User: A lone phenylalanine sits midway along a helical site on an ATPase from Finegoldia. What suits the surface around it?

Target: MKDVINKIIEIDKKAQDLDETFQNDLVTEQKKQKEAIRQLEDRYQSESVTKLNSVHDDIINSQNNNIKNQKKSIEEKKNHLKEIFDKNEDRLVDKFFNIITE

Starting 94-residue minibinder: MSEEEKKKKKEKEEKIEDLVKQLIKLGQQIDELAKEGRKVKKSFEKRLDNAKNPEEEAFASLQYLQDLTKMSKKIQKIMREKRKIRKELKKAMK

Predicted complex (target, then binder):
């Protein structure tokens, strides 16, 4: 009789002590998990913004280089046309003179 | 002592003996969970010590949380069974 009661008390204490140990560690690790997730989310957000800014800068630089190249090409074509016109001016003057004196 | 009293006494003693055997089994289950808990905690502590980055630390913690939850559920089951046995013992000892 006394041994049975002592056994029940022993089981209750063992189980309660063990579960308290598990619950204490569970609470501690749950808090750590919440903080780790928050830090990962902050890091991901910051890295995403940095990546988007880098892509944006690359696009802007490429567009600026394309504009500079187009301006250079237009200027070269403009100079070439002027050279052609200057050479033909003399020929046109000569041709017009020949028409008038006939 | 009458034949009816002898029969009741024998049935009472057999029921108590069976309930005590069930209590011993529950105690052994708690002892095994304590061993499992120590192993799981040591494994967690080793993984945490070897973790090279916060992601590995978080993964180690997640595994430990899952193990702790499973073991806590087993303790609650044992306690429910213990409460049932206690009720039967009170009845048998009247």
């Amino acid at each position: 009789m006394k041994d049975v009661i002592n056994k029940i008390i022993e089981i209750d204490k063992k189980a309660q002590d063990l579960d308290e140990t598990f619950q204490n560690d569970l609470v501690t690790e749950q808090k750590k998990q919440k903080e780790a997730i928050r830090q990962l989310e902050d890091r991901y957000q910051s890295e995403s913004v940095t990546k988007l800014n880098s892509v944006h800068d690359d696009i802007i630089n490429s567009q600026n280089n394309n504009i500079k190249n187009q301006k250079k090409s237009i200027e070269e074509k403009k100079n070439h046309l002027k050279e052609i016109f200057d050479k033909n001016e003399d020929r046109l003057v000569d041709k017009f003179f020949n028409i008038i004196t006939e | 002592m009458s034949e009816e009293e002898k029969k009741k006494k024998k049935e009472k003693e057999e029921k108590i003996e069976d309930l005590v055997k069930q209590l011993i089994k529950l105690g052994q289950q708690i002892d095994e969970l304590a061993k499992e808990g120590r192993k799981v905690k040591k494994s967690f502590e080793k993984r945490l010590d070897n973790a090279k980055n916060p992601e590995e630390e978080a993964f180690a913690s997640l595994q430990y949380l899952q193990d702790l939850t499973k073991m806590s559920k087993k303790i609650q089951k044992i306690m429910r069974e213990k409460r049932k046995i206690r009720k039967e013992l009170k009845k048998a000892m009247k």

Expert: The structures and outcomes here are all computed, not measured. Each mutant is compared with the reference, the best design so far. Edits are to the binder, and three-letter names are target residues unless marked otherwise.

User: Phenylalanine 44 to glutamate, leucine 68 to valine, isoleucine 75 to arginine: affinity-enhancing, reducing or neutral? The originals touch Glu29, Phe22/Asp25/Leu26 and Ala15/Leu18/Asp19/Phe22, respectively.

Expert: Strongly affinity-reducing in the prediction, with no reliable pose. Glutamate may repel Glu29, and arginine brings charge into a largely nonpolar patch.

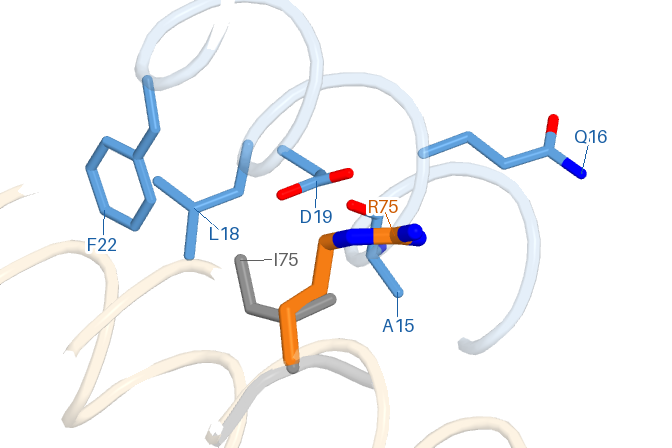
Isoleucine 75 to arginine, overlaid on the reference pose near Leu18 and Phe22 (old side chain gray, new orange, target blue). Only one of the repeated predictions is pictured each time, with dashes for its possible hydrogen bonds; the text counts only contacts that most of the models share.

User: Is the binder improved by leucine 23 to valine, aspartate 31 to asparagine and alanine 58 to glutamine? Leucine contacts Ile8 and Ile11, aspartate pairs with Lys14, and alanine's backbone hydrogen-bonds to Gln33.

Expert: It appears not; predicted binding hardly changes. Valine trades Ile11 for Lys7 and the salt bridge goes, perhaps offset by glutamine's extra hydrogen bond to Gln33.

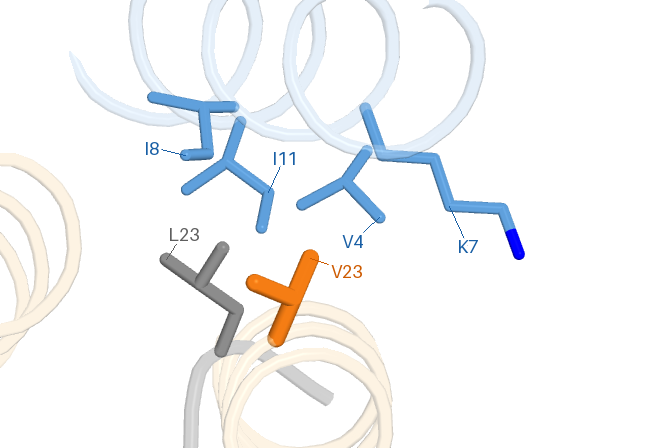
Leucine 23 to valine, near Lys7, Ile8 and Ile11.

User: With isoleucine 30 to alanine, alanine 58 to methionine and leucine 89 to phenylalanine, would binding suffer? They start against Lys14/Ala15, Gln33 and Val4.

Expert: Yes, severely, the model suggests, and placement becomes uncertain. Alanine may leave a hollow over Ala15.

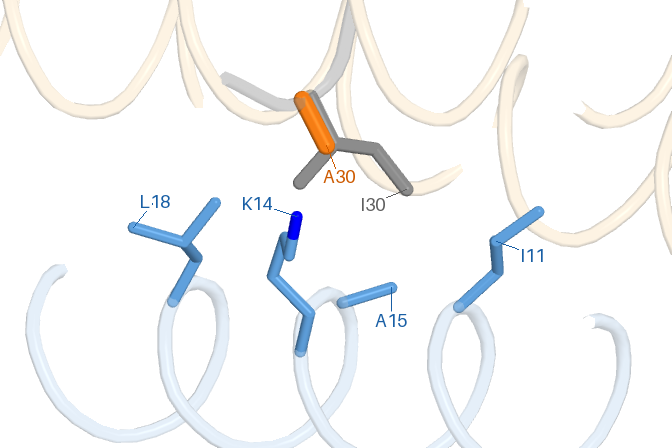
Isoleucine 30 to alanine, near Lys14 and Ala15.

User: Would serine 61 to leucine, lysine 82 to glycine and methionine 93 to valine tighten or loosen the grip? Serine hydrogen-bonds to Glu29, lysine pairs with Asp12, and methionine covers Met1 and Val4.

Expert: Loosen it greatly, by prediction, leaving no dependable pose. Two polar links become impossible, and glycine may destabilize the helix.

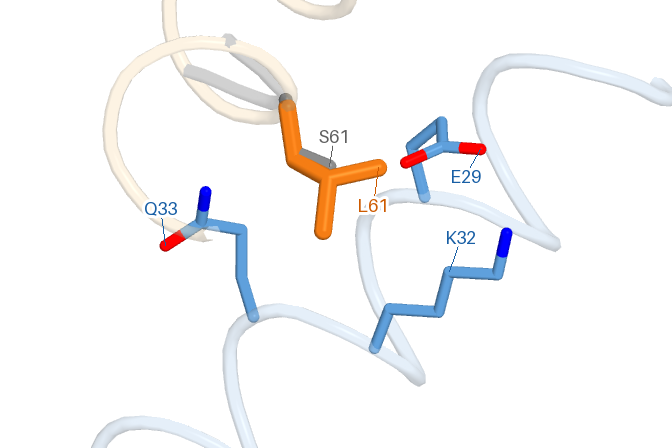
Serine 61 to leucine, overlaid on the reference pose near Glu29 and Gln33.

User: How does alanine 34 to valine, leucine 65 to histidine and isoleucine 75 to phenylalanine rank? The originals meet Leu18, Leu26/Glu29/Gln30/Gln33 and the Phe22 patch.

Expert: Far below the reference in predicted binding, without a settled pose. Added bulk may crowd a close-fitting surface.

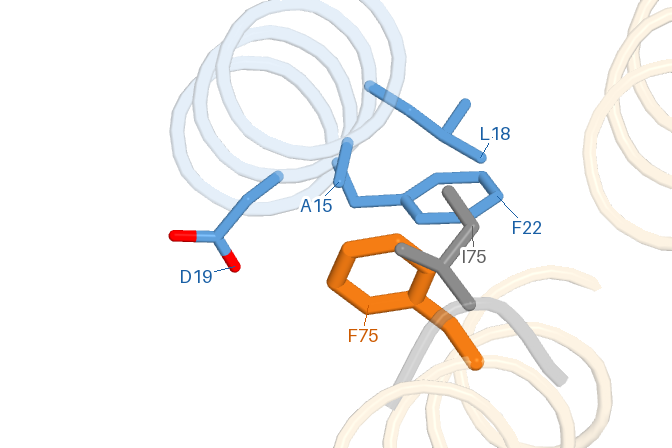
Isoleucine 75 to phenylalanine, near Leu18 and Phe22.

User: What is expected of glycine 37 to glutamate, lysine 41 to methionine and phenylalanine 44 to tyrosine? Glycine grazes Phe22, lysine pairs with Asp25, and phenylalanine rests on Glu29.

Expert: Much diminished binding is predicted; no convincing complex emerges. Removing a positive charge and adding a negative one may be costly near Asp25.

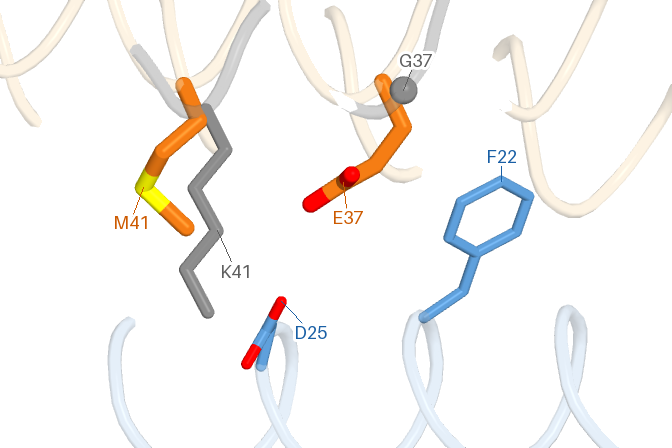
Glycine 37 to glutamate and lysine 41 to methionine, near Phe22 and Asp25.

User: Categorise leucine 33 to isoleucine, lysine 41 to arginine and leucine 68 to histidine. These start by brushing Leu18/Phe22, pairing with Asp25 and covering Phe22/Asp25/Leu26.

Expert: Sharply affinity-reducing, as computed, with the pose unresolved. Arginine keeps the charge, so suspicion falls more on polar histidine between Phe22 and Leu26.

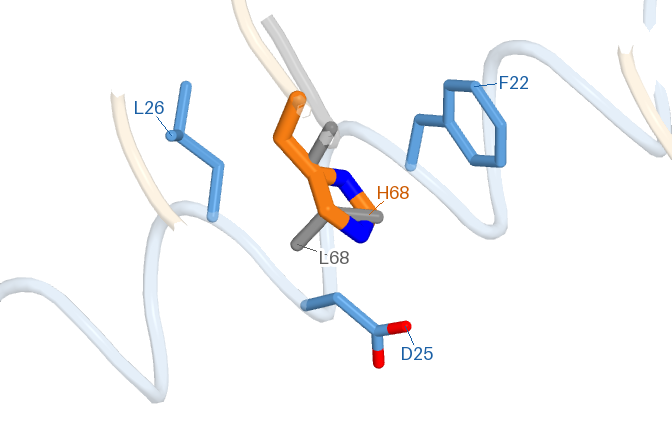
Leucine 68 to histidine, near Phe22 and Leu26.

User: Do isoleucine 30 to valine, glycine 37 to serine and leucine 68 to isoleucine improve the binder? The first touches Lys14 and Ala15, the others Phe22, glycine only faintly.

Expert: Apparently not; modelled binding stays about level. Valine loses Ala15 and isoleucine loses Phe22, but serine now packs against that ring, possibly compensating.

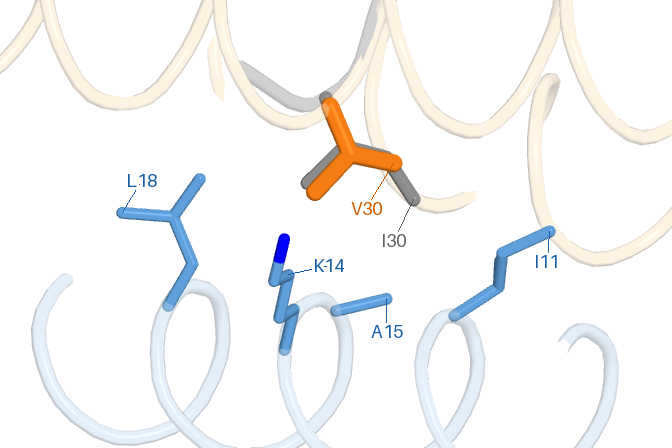
Isoleucine 30 to valine, near Lys14 and Ala15.

User: Would binding suffer from valine 20 to serine, leucine 62 to alanine and lysine 82 to histidine? Valine contacts Val4, leucine skims Gln33, and lysine pairs with Asp12.

Expert: No, it is predicted to improve, and this mutant becomes the reference. Serine and alanine make little contact. Histidine gives up the salt bridge but lies against Ile8, Ile11 and Asp12 and hydrogen-bonds to Ile8's backbone, while binder Leu33 settles onto Leu18 and Phe22. That packing plausibly helps, though no edit is isolated.

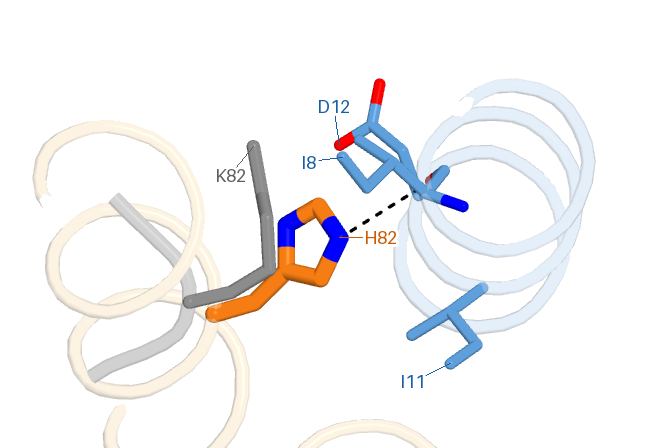
Lysine 82 to histidine, near Ile8, Ile11 and Asp12.

User: Tighter or looser with leucine 23 to valine, isoleucine 30 to tryptophan and lysine 41 to phenylalanine? Their present partners are Ile8/Ile11, Lys14/Ala15 and Asp25.

Expert: Much looser, the model says, with no trustworthy pose. Valine was tolerated earlier, pointing toward tryptophan's bulk or the lost salt bridge.

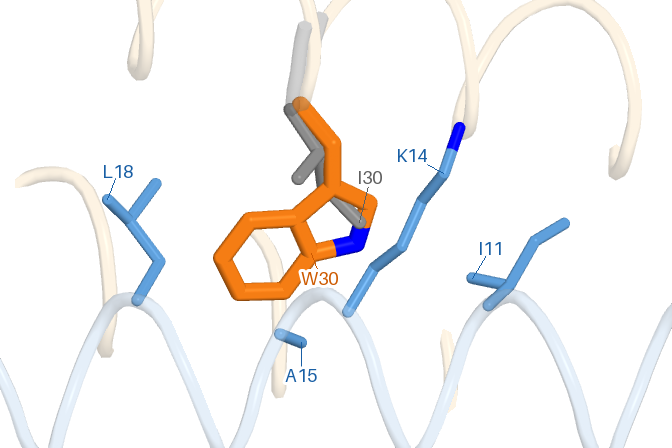
Isoleucine 30 to tryptophan, overlaid on the reference pose near Lys14 and Ala15.

User: Where does glycine 27 to leucine, phenylalanine 44 to lysine and serine 61 to tryptophan rank? Glycine grazes Ile11; the others meet Glu29.

Expert: Below the reference, by prediction. Leucine reaches Lys7, Glu10 and Ile11, lysine pairs with Glu29, and tryptophan covers Lys32, Gln33 and Ala36. However, binder Lys41 loses Asp25 and binder His82 its backbone bond, so the new bulk may displace useful contacts.

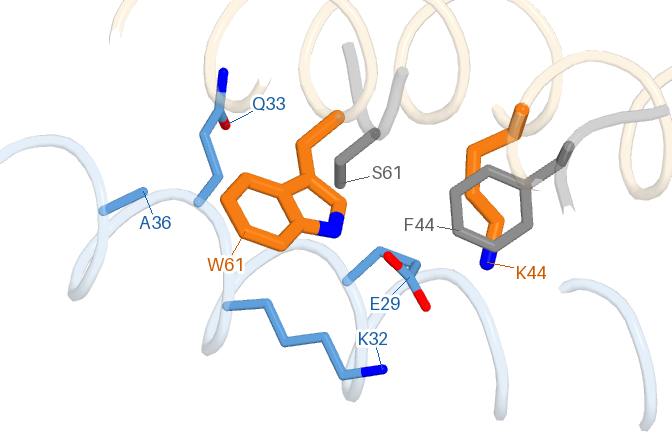
Serine 61 to tryptophan and phenylalanine 44 to lysine, near Glu29, Lys32 and Gln33.

User: What should follow from alanine 62 to valine, leucine 65 to methionine and isoleucine 75 to phenylalanine? The originals skim Gln33, touch Leu26/Glu29/Gln30 and fill the Phe22 patch.

Expert: Probably far weaker binding, as modelled. Valine changes little and methionine adds Gln33, but phenylalanine loses Leu18 and Phe22, suggesting that a ring fits poorly here.

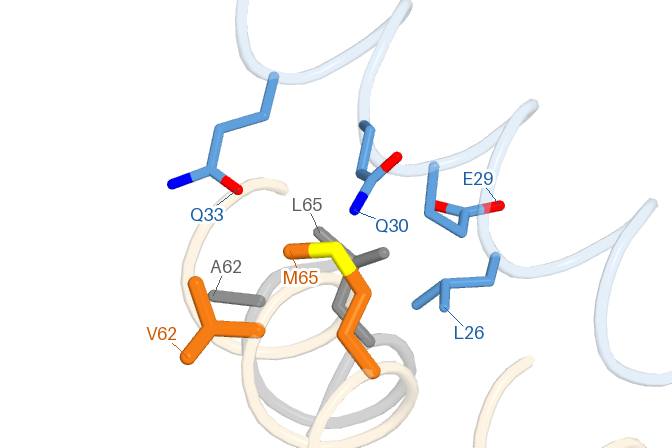
Leucine 65 to methionine and alanine 62 to valine, near Leu26 and Gln33.

User: Categorise isoleucine 30 to valine, alanine 62 to glutamate and isoleucine 75 to valine. Both isoleucines border Ala15; alanine just reaches Gln33.

Expert: Predicted affinity-reducing. The valines keep their partners and glutamate hydrogen-bonds to Gln33, but binder Leu33 leaves Leu18 and Phe22. Thinner central packing may be responsible.

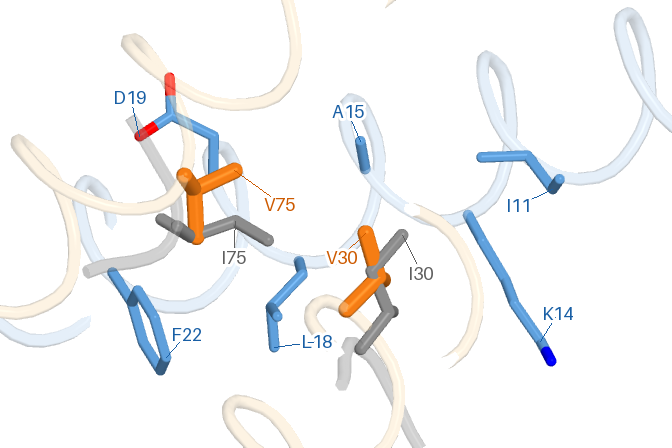
Isoleucines 75 and 30 to valine, near Ala15, Leu18 and Phe22.

User: Is the binder improved by isoleucine 30 to alanine, aspartate 31 to arginine and methionine 71 to phenylalanine? The first two engage Lys14, the last Phe22.

Expert: It appears not; computed binding worsens greatly and the pose is indeterminate. Arginine could repel Lys14, while alanine removes packing.

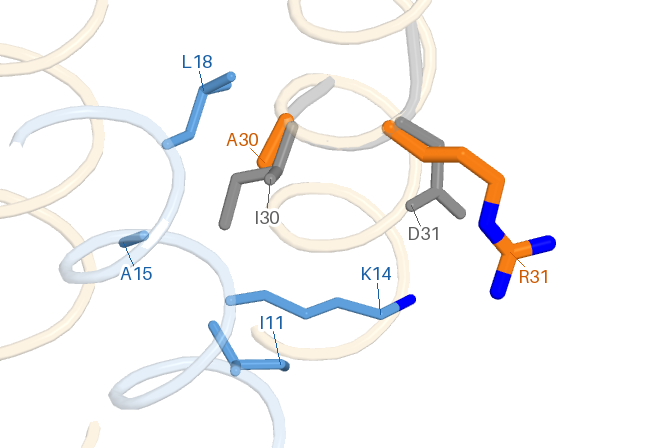
Isoleucine 30 to alanine and aspartate 31 to arginine, overlaid on the reference pose near Lys14.

User: Would tyrosine 64 to leucine, methionine 71 to glutamate and methionine 79 to phenylalanine hurt binding? Tyrosine hydrogen-bonds to Asp25 and touches Glu29; the methionines meet Phe22 and Ala15/Asp19.

Expert: Yes, badly, in the prediction. Phenylalanine adds Gln16, but leucine loses Asp25 and glutamate puts charge against Phe22, both plausible costs.

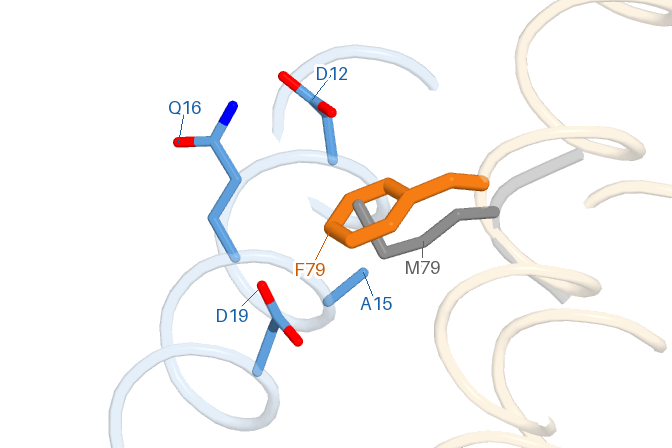
Methionine 79 to phenylalanine, near Ala15, Gln16 and Asp19.

User: Would leucine 33 to valine, leucine 68 to valine and methionine 79 to arginine tighten the grip or loosen it? Both leucines flank Phe22; methionine touches Ala15 and Asp19.

Expert: Loosen it considerably, as modelled, although arginine pairs with Asp19. Both valines still reach Phe22, and position 68 loses Asp25. The contacts don't explain so large a drop.

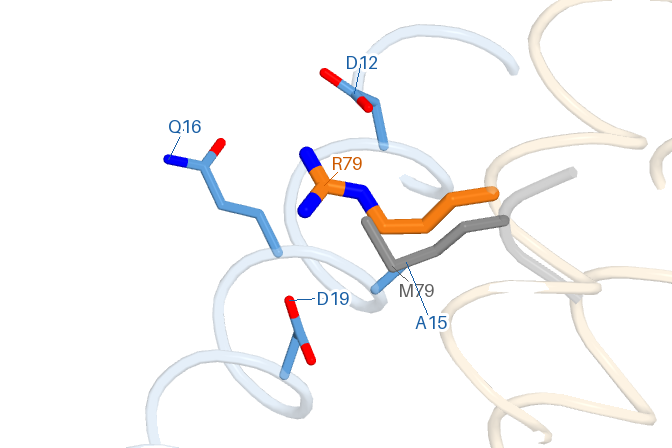
Methionine 79 to arginine, near Gln16 and Asp19.

User: How would you rank aspartate 31 to isoleucine, leucine 33 to methionine and leucine 65 to valine? They begin on Lys14, Leu18/Phe22 and Leu26/Glu29/Gln30.

Expert: Far below the reference in the prediction, with no credible pose. Asparagine was tolerated at 31, so the lost charge alone is an unlikely explanation; valine may fall short of Leu26.

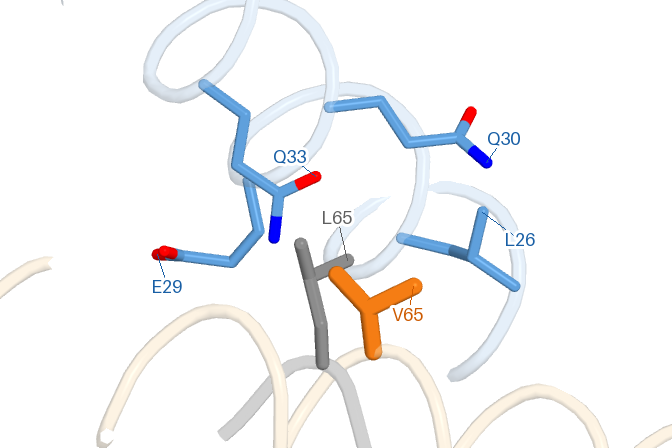
Leucine 65 to valine, near Leu26, Glu29 and Gln30.

User: What is expected of isoleucine 16 to leucine, serine 61 to arginine and leucine 89 to phenylalanine? Isoleucine has no steady partner, serine hydrogen-bonds to Glu29, and leucine touches Val4 and Ile8.

Expert: Binding is predicted to improve, so this becomes the reference. Leucine brushes Met1 and Val4, phenylalanine adds Ile5, and arginine forms a salt bridge with Glu29 despite nearby Lys32. Either of the latter two could help, though the same phenylalanine appeared in a much poorer mutant.

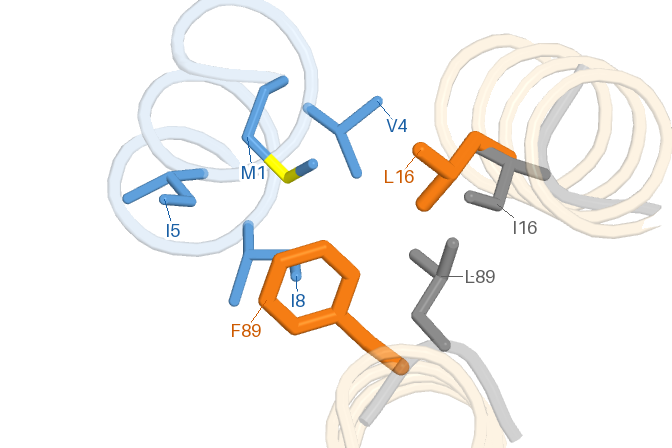
Leucine 89 to phenylalanine and isoleucine 16 to leucine, near Met1, Val4, Ile5 and Ile8.

User: Which design is best overall, and what does this target want?

Expert: That last mutant, predicted to bind far better than the start. It carries binder Leu16, Ser20, Arg61, Ala62, His82 and Phe89.

Final design: MSEEEKKKKKEKEEKLEDLSKQLIKLGQQIDELAKEGRKVKKSFEKRLDNAKNPEEEAFARAQYLQDLTKMSKKIQKIMREHRKIRKEFKKAMK

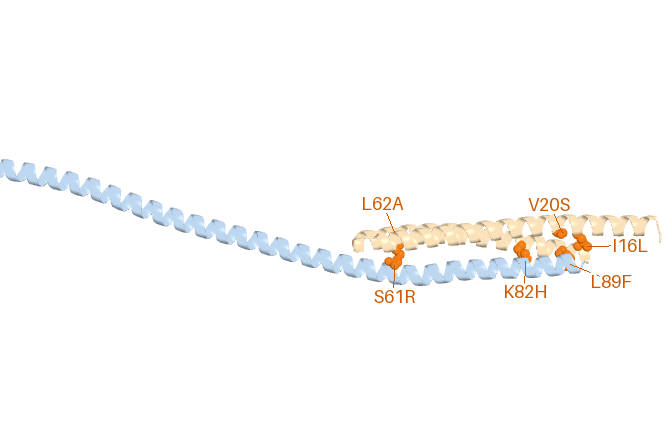
The final complex, target pale blue and binder pale orange, with changed side chains as orange spheres.

Because edits came in threes, individual preferences are inferences. The predictions favor medium-sized aliphatic side chains at binder positions 30, 33, 65, 68, 71 and 75, covering Ala15, Leu18, Phe22 and Leu26. They favor polar partners alongside: binder Lys41 and Tyr64 for Asp25, and binder Arg61 for Glu29. Near Ile8, they favor histidine at 82 and phenylalanine at 89. They disfavor rings or charges in the central patch, shortening several of its side chains together, and acids facing Asp25 or Glu29.